# Designing an antibody Fv against a Thermoprotei YkgJ protein

The target is a YkgJ family cysteine cluster protein from Thermoprotei, possibly just one domain of it. Its binding site combines acidic loops, exposed tyrosines and a hydrophobic patch formed by helices and strands.

Target sequence: MRYFTWKRDYCTKCGKCCLETEMILLRSDIERIKSLGYDESFFVREIYGYKVLKNANGHCVFYNPLTKKCRIYPARPIGCRLYPIIYDEERGVTVDSYCPLANTVTKDELRRASRIIDKIVDELSRS

Starting Fv: VH: EVKLQESGAELVKPGASVKLSCKASGYKSKIKILDWVKQRPGQGLEWIGNINIELRYSNYNEKFKNKATLTVDTSSSTAYMQLSSLTSDDSAVYYCARGVVTLLNLGRRRYDFWGQGTSVTVSS VL: DIVMTQSQKFMSTSVGDRVSITCKASQNVYIFVSWYQQKPGKSPKPLIYWASNRYTGVPDRFTGSRSGTDFTLTISNVQSEDLADYFCEQGFQEYVTFGAGTKLELK

Folding the sequences together gives this model.
Amino acid sequence: MRYFTWKRDYCTKCGKCCLETEMILLRSDIERIKSLGYDESFFVREIYGYKVLKNANGHCVFYNPLTKKCRIYPARPIGCRLYPIIYDEERGVTVDSYCPLANTVTKDELRRASRIIDKIVDELSRS
Amino acid sequence: EVKLQESGAELVKPGASVKLSCKASGYKSKIKILDWVKQRPGQGLEWIGNINIELRYSNYNEKFKNKATLTVDTSSSTAYMQLSSLTSDDSAVYYCARGVVTLLNLGRRRYDFWGQGTSVTVSS
Amino acid sequence: DIVMTQSQKFMSTSVGDRVSITCKASQNVYIFVSWYQQKPGKSPKPLIYWASNRYTGVPDRFTGSRSGTDFTLTISNVQSEDLADYFCEQGFQEYVTFGAGTKLELK
Repeated sequence: MRYFTWKRDYCTKCGKCCLETEMILLRSDIERIKSLGYDESFFVREIYGYKVLKNANGHCVFYNPLTKKCRIYPARPIGCRLYPIIYDEERGVTVDSYCPLANTVTKDELRRASRIIDKIVDELSRS
Repeated sequence: EVKLQESGAELVKPGASVKLSCKASGYKSKIKILDWVKQRPGQGLEWIGNINIELRYSNYNEKFKNKATLTVDTSSSTAYMQLSSLTSDDSAVYYCARGVVTLLNLGRRRYDFWGQGTSVTVSS
Repeated sequence: DIVMTQSQKFMSTSVGDRVSITCKASQNVYIFVSWYQQKPGKSPKPLIYWASNRYTGVPDRFTGSRSGTDFTLTISNVQSEDLADYFCEQGFQEYVTFGAGTKLELK
């Protein structure tokens, strides 16, 4: 799955979004990461009833703060692939200004991500 | 518009329990996470925990794990907080507040709507 | 736990003044600090989220800023209705913490 290809070189030198992450994991994200040989107990926790990435020492378990690389970069959860595009309950689908690349997001990218995010929000709203 | 209606003031005896309510309305989505906050007279705010109204999952400040129990009635969008084994330290105003949901990373809590507060007075 | 320190418990001011209320985080919380106003007997009112973003309906005289772990709420042209307690809050970590508050009083 290719959502945004422009981020590759920068994101491997940044890693801010991997700090204190509560990135949602869809069932498909979990299965993809398990296929790499990881147990769920290593990288999944629950918050608010949603499955999310685990942290260790203040960052995602897959993030190395010394190298600034994600061990599973090609298999990242969909939320990590869409970032810095997010859904905010007050603002709707928007761009997170916390990301240094926020200003590089195009209207077309935002529109494509909106459709994906809407499906994810619908999925997460089902009990 | 989002509204949070809390239950009325409570006067209770030490050792008793009390159950406070917060009815939520006006949300744009079904993802509803509600936080509870304590404020003793003349003091600051202390986070108790939160609950997902739809999924009925709660998360607690460790300090309050043995004091507060968060539950919901999803059909009425009403959150409840039961405070047990009350002491004078529990005398406070208790707020419910909407924690704004940000996806796909849930963190970075902020509170854009607050209930009016429920005063709990514990007296012998 | 992340401690949010508001070093001044009280600040005296006059209508028309410019005041700055500070809040220091004990560790990096990036931009994820919010500010709330509270009047006696009332619930907190949200002012600023994520360091510098005003909520809808908050007057332009309220501005927020960040320098590292130091966060500032500035009120320009103070009005009598601005006399209240002001609290910062960090939401970077799952475990939310608040500053102890700064009470803005009229001279």

All structures and binding effects here are computed, and none is measured. Numbering runs sequentially along each chain, without an antibody numbering scheme.

## Around the target's Asp88–Glu90 stretch

The first variant combines heavy-chain p.Lys30Asn and p.Thr102Met. Lys30 rests against target Ser125, while Thr102 touches target Ile86 and hydrogen-bonds to target Asp88. Computed binding is essentially unaltered, so the starting design stays. Asn30 and Met102 keep the packing, and although methionine cannot make the hydrogen bond, that bond appears dispensable.

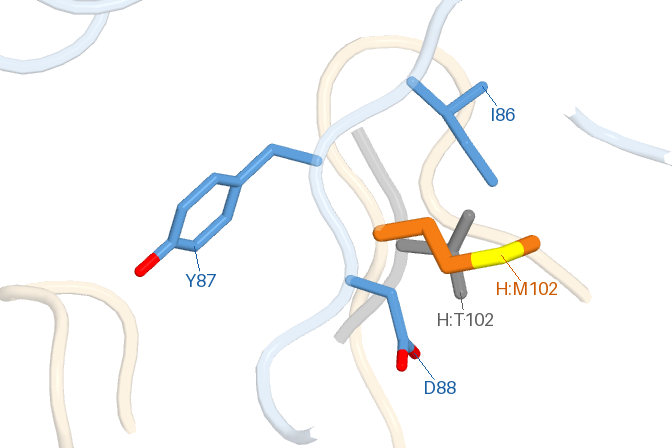
Heavy-chain p.Thr102Met beside target Ile86, Tyr87 and Asp88, with the old side chain gray, the new one orange and target residues blue. In every panel, a dashed line is a polar contact in that particular model; the text counts only contacts that most of the models share.

Light-chain p.Tyr55Met replaces a ring lying against target Glu90. This variant gives predicted affinity parity and is not kept. Methionine makes the same contact, suggesting that it needs no aromatic ring.

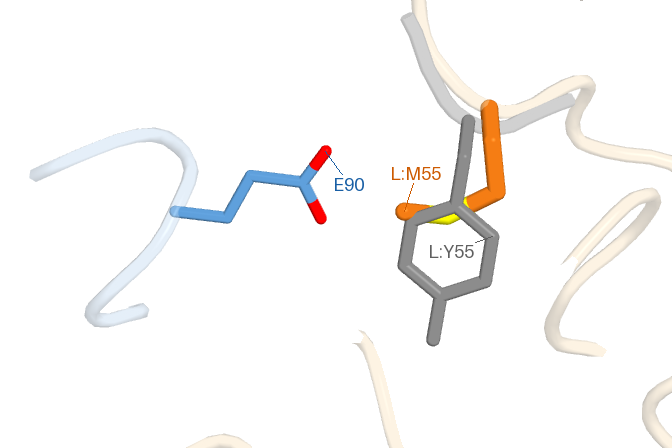
Light-chain p.Tyr55Met next to target Glu90.

## The CDR-H3 tip and neighboring loops

Heavy-chain p.Leu103Arg and p.Leu106Tyr change two leucines that both touch target Ile24. Leu103 also meets target Tyr87 and Leu124, and Leu106 meets target Tyr48 and Tyr50. The pair is predicted to be strongly unfavorable for binding and is dropped. Arg103 loses target Leu124, while Tyr106 moves toward target Cys17, Thr21 and Tyr83, giving up a backbone hydrogen bond to target Glu22. Either a charge in a greasy patch or the bulkier ring could be responsible.

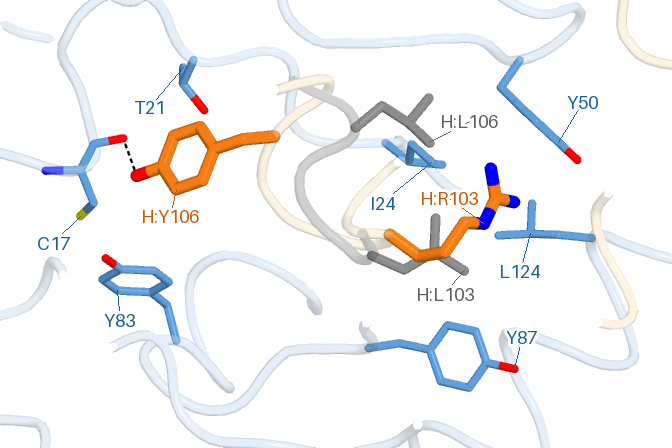
Heavy-chain p.Leu103Arg and p.Leu106Tyr among target Cys17, Thr21, Ile24, Tyr50, Tyr83, Tyr87 and Leu124.

Next come heavy-chain p.Ser29Lys and p.Asn52Gly. Ser29 only grazes target Tyr87 and Glu89, whereas Asn52 hydrogen-bonds to target Tyr50 and the Tyr48 backbone. If we introduce both, the model shows looser binding, so neither stays. Lys29 gains a hydrogen bond to the target Glu89 backbone, but glycine loses the asparagine's bonds, plausibly the greater cost.

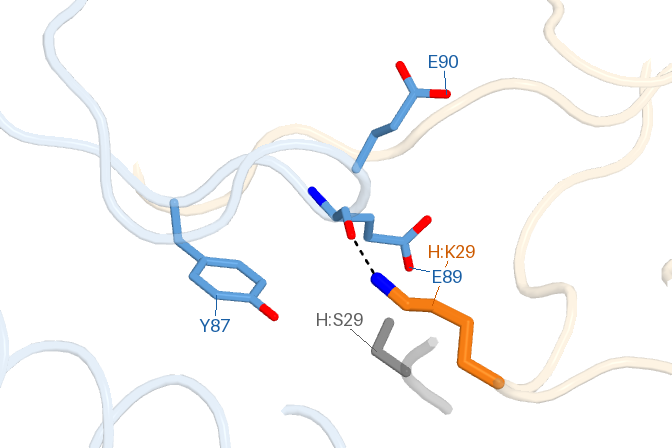
Heavy-chain p.Ser29Lys near target Tyr87, Glu89 and Glu90.

Heavy-chain p.Gly107Arg adds a side chain where only the backbone bonds to target Glu22. The prediction marks it as affinity-enhancing, and it becomes the best design so far. Arg107 keeps that bond, lies along target Glu22 and hydrogen-bonds to the target Leu19 backbone. Heavy-chain Arg109 also gains a salt bridge to target Glu22. A long, positive side chain probably suits this acidic loop.

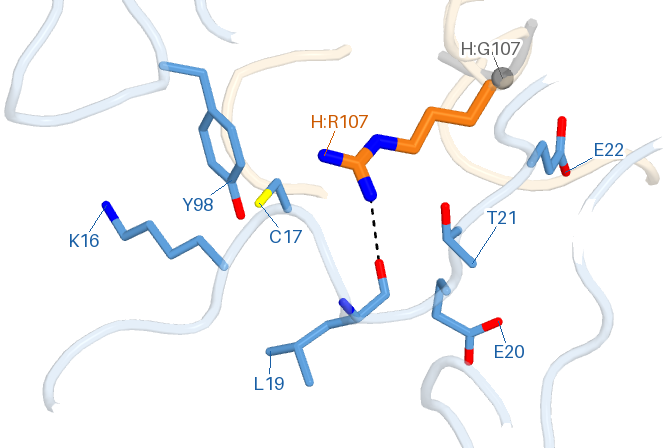
Heavy-chain p.Gly107Arg beside target Leu19, Glu20, Thr21 and Glu22.

On that background, light-chain p.Asn53Gln and p.Phe92Asn alter a residue that brushes target Arg91 and a ring that covers target Glu20, respectively. This binder is a weaker predicted hit than the best design so far and is set aside. Gln53 has no lasting contact, and Asn92 only skims target Glu20 and Glu22. Losing the ring's broad surface is the likelier cause.

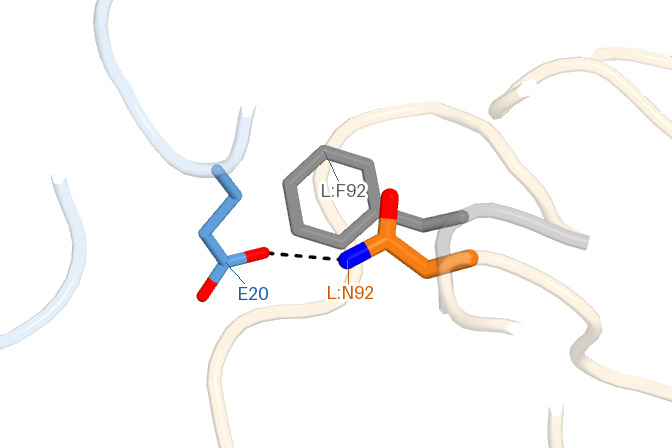
Light-chain p.Phe92Asn next to target Glu20.

Heavy-chain p.Val101Lys and p.Leu104Ala follow. Val101 holds target Glu89 through packing and backbone hydrogen bonds. Leu104 nestles against target Ile78, Gly79 and Ile120, with a backbone bond to target Ile24. Computed binding is much weaker, and the pair is discarded. Lys101 adds a salt bridge to target Glu89, but heavy-chain Arg98 loses its own. Ala104 shifts to target Met23 and Tyr83, probably being too small to fill the hydrophobic patch.

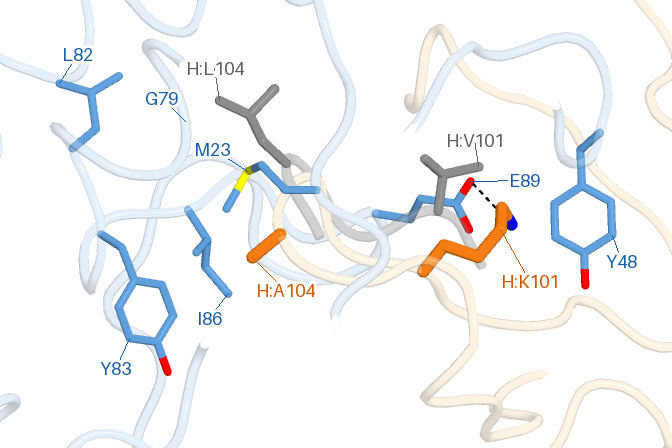
Heavy-chain p.Val101Lys and p.Leu104Ala with target Met23, Gly79, Tyr83, Ile86 and Glu89.

## Around the target's Ile47 and Tyr48, and the light-chain rim

Heavy-chain p.Asn50Asp and p.Leu106Phe both affect contacts with target Tyr48, and Leu106 also touches target Ile24 and Ile47. The variant brings a predicted affinity loss and is not kept. Asp50 holds its contact and Phe106 additionally reaches target Tyr50 and Val52, but heavy-chain Arg109 loses its salt bridge to target Glu22. The ring may crowd the loop, or the added negative charge may suit this acidic site poorly.

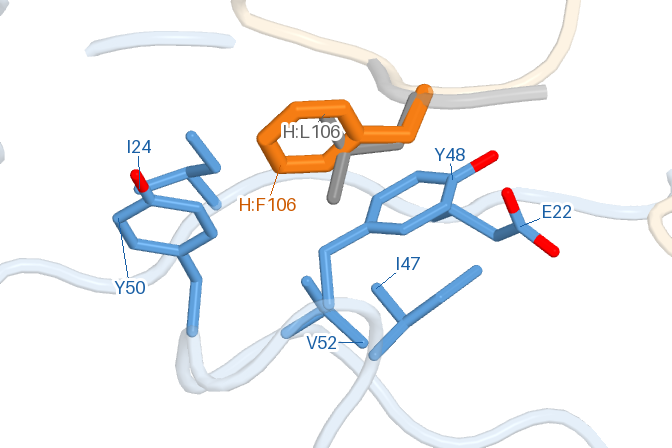
Heavy-chain p.Leu106Phe among target Glu22, Ile24, Ile47, Tyr48, Tyr50 and Val52.

Light-chain p.Glu94Val removes a carboxylate that pairs with target Arg45 but sits near the like charge of target Glu22, on a side chain touching target Ile47. The mutation is neutral for predicted binding, so Glu94 stays. Valine keeps only the Ile47 contact, and the lost attraction and relieved repulsion may cancel.

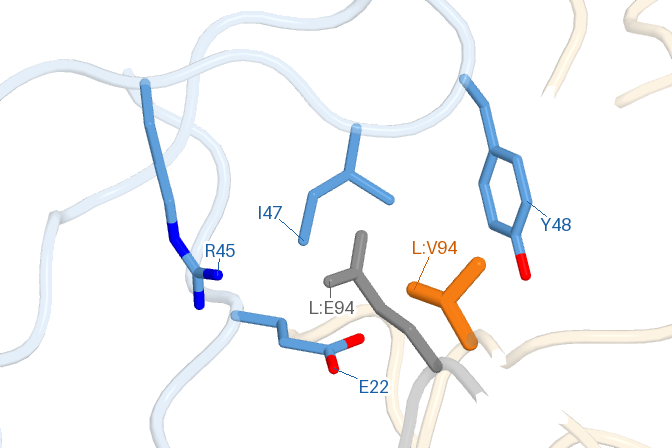
Light-chain p.Glu94Val near target Glu22, Arg45, Ile47 and Tyr48.

Heavy-chain p.Arg98Leu removes a salt bridge to target Glu89, while light-chain p.Tyr30Arg replaces a ring resting on target Tyr98. If we introduce these, we see far looser modelled binding, and both are dropped. Leu98 makes no stable contact, Arg30 pairs with target Glu20, and the Fv shifts on the target. Heavy-chain Leu104 loses its hold on target Ile24 and Ile120, so the new salt bridge apparently cannot offset the wider disruption.

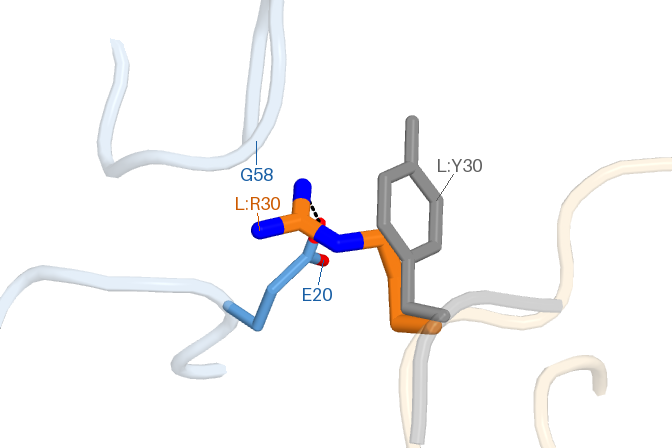
Light-chain p.Tyr30Arg with target Glu20 and Gly58, the old binder overlaid on the new pose.

## The hydrophobic patch and the surfaces flanking it

Heavy-chain p.Val100Leu and p.Leu104Pro change a valine with only glancing contact to target Asp88–Glu90 and the leucine against target Ile78, Gly79 and Ile120. The pair comes out as affinity-enhancing in the prediction and becomes the best design so far. Leu100 reaches target Glu89. Pro104 sits against target Met23 and Gly79 and keeps the backbone bond to target Ile24, which the alanine variant lacks. Proline may stiffen the loop in a useful shape, though either mutation could supply the gain.

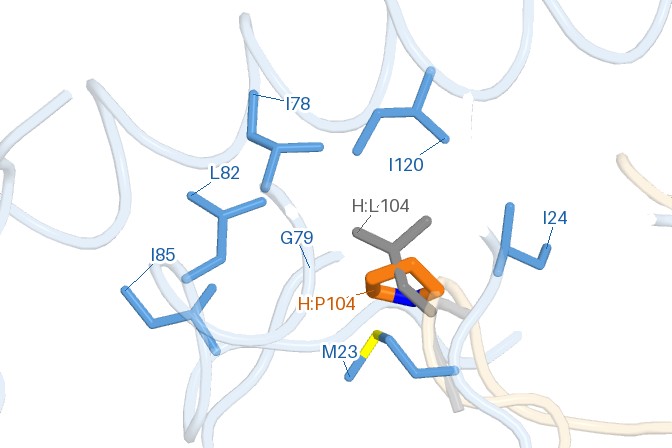
Heavy-chain p.Leu104Pro among target Met23, Ile24, Ile78, Gly79 and Ile120.

From there we try light-chain p.Ile31Leu and p.Glu94Tyr. Ile31 lightly brushes target Asp96–Tyr98, and Glu94 still contacts target Arg45 and Ile47. This binder is a comparable predicted hit to the best design so far, which stays. Leu31 remains peripheral, while Tyr94 trades the salt bridge for contact with target Tyr48, again suggesting a tolerant position.

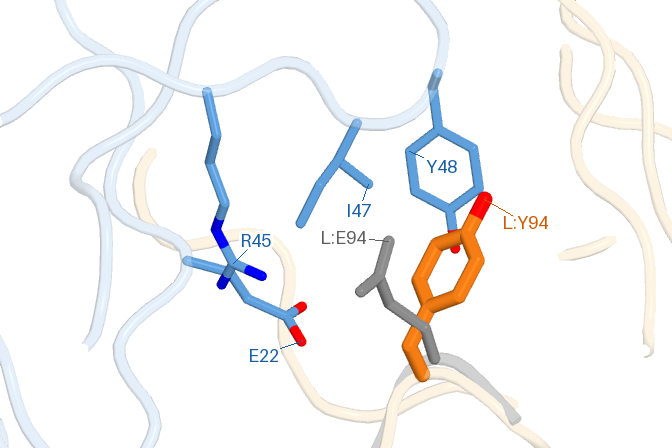
Light-chain p.Glu94Tyr near target Glu22, Arg45, Ile47 and Tyr48.

Heavy-chain p.Ile33Asn and p.Leu103Trp replace residues lying against target Tyr48 and Tyr87, respectively. Computed binding is weaker, and neither is kept. Trp103 retains leucine's backbone bond to target Tyr87 and reaches widely across the patch, including target Ile24, Ile120 and Leu124. However, Asn33 leaves target Tyr48, and heavy-chain Asn52 loses its bond to that residue's backbone. The loosened grip on Tyr48, or crowding by tryptophan, may outweigh the added packing.

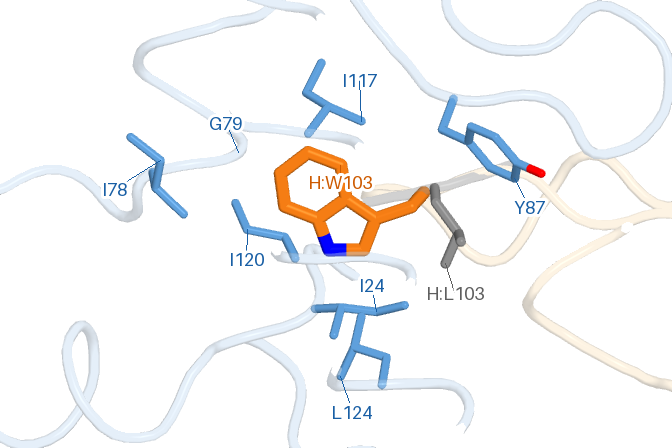
Heavy-chain p.Leu103Trp among target Ile24, Ile78, Tyr87, Ile117, Ile120 and Leu124.

Heavy-chain p.Leu106Tyr returns, now with light-chain p.Glu94Thr. Leu106 touches target Ile24 and Ile47, and Glu94 touches target Arg45 and Ile47. The variant gives a large predicted affinity loss and is discarded. Tyr106 swaps target Ile47 for Tyr48, while Thr94 loses the salt bridge, meets target Tyr48 and hydrogen-bonds to target Glu22. These contacts do not explain so large a drop. Since position 94 tolerates other changes and every variant with a ring at 106 fares worse, Tyr106 is the main suspect.

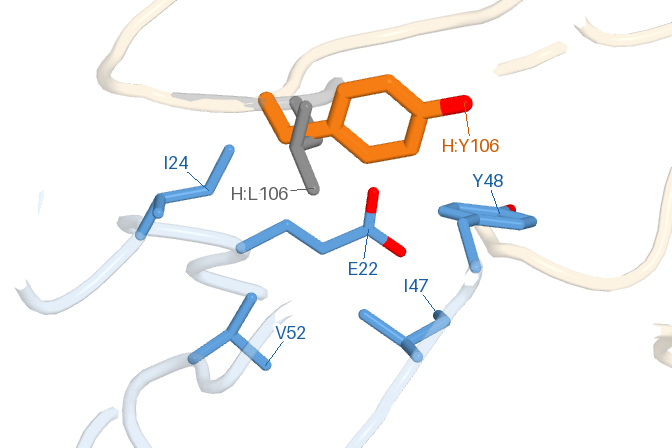
Heavy-chain p.Leu106Tyr beside target Glu22, Ile24, Ile47, Tyr48 and Val52.

Heavy-chain p.Ile31Met and p.Gly99Leu alter a residue resting on target Tyr50 and a glycine with no persistent target contact. The pair is favorable for predicted binding and is kept. Met31 stays on target Tyr50, Leu99 meets target Tyr48, and heavy-chain Lys28 gains hydrogen bonds to target Glu89. Extra nonpolar cover for Tyr48 is a plausible reason, although neither mutation is tested alone.

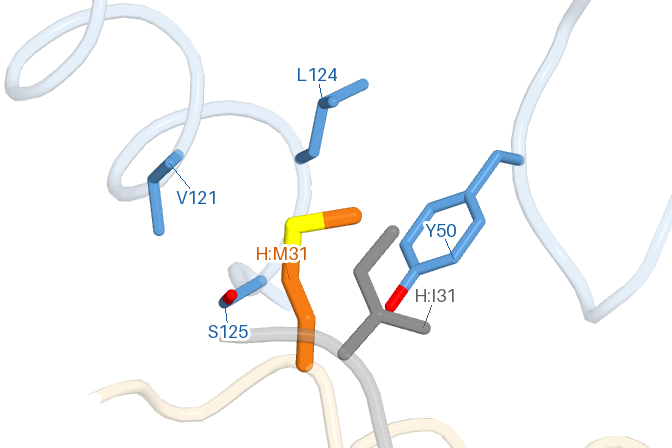
Heavy-chain p.Ile31Met with target Tyr50, Val121, Leu124 and Ser125.

## The whole interface

The best design overall carries heavy-chain p.Ile31Met, p.Gly99Leu, p.Val100Leu, p.Leu104Pro and p.Gly107Arg, with the light chain unchanged. It is predicted to bind far better than the starting Fv, and its modelled interface is confident.

Final Fv: VH: EVKLQESGAELVKPGASVKLSCKASGYKSKMKILDWVKQRPGQGLEWIGNINIELRYSNYNEKFKNKATLTVDTSSSTAYMQLSSLTSDDSAVYYCARLLVTLPNLRRRRYDFWGQGTSVTVSS VL: DIVMTQSQKFMSTSVGDRVSITCKASQNVYIFVSWYQQKPGKSPKPLIYWASNRYTGVPDRFTGSRSGTDFTLTISNVQSEDLADYFCEQGFQEYVTFGAGTKLELK

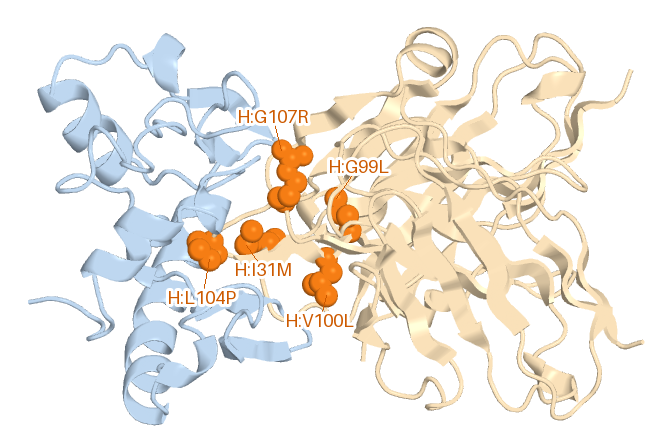
The final complex, with the target pale blue, the binder pale orange and side chains that differ from the start as orange spheres.

## What this target wants

The predictions favor a CDR-H3 tip held by backbone hydrogen bonds from heavy-chain Leu103, Pro104 and Leu106 to target Tyr87, Ile24 and Glu22, respectively. Moderately sized nonpolar side chains suit these positions. Around the tip, arginines complement the acidic loops: heavy-chain Arg107 and Arg109 at target Glu22, and Arg98 at target Glu89 and Glu90. Only Arg107 has its predicted benefit shown in isolation.

The models also favor nonpolar cover for target Tyr48 and Tyr50 from heavy-chain positions 31, 33 and 99, with hydrogen bonds from heavy-chain Asn52. Heavy-chain Leu100 and the rings at light-chain positions 30 and 92 look worth retaining. Heavy-chain positions 30 and 102 and light-chain positions 31, 55 and 94 seem forgiving.

On the evidence of paired mutations, the predictions argue against rings at heavy-chain 106, arginine or tryptophan at 103, and alanine at 104. A new salt bridge or a wider spread of contacts does not by itself mean better predicted binding, especially when existing anchors are lost.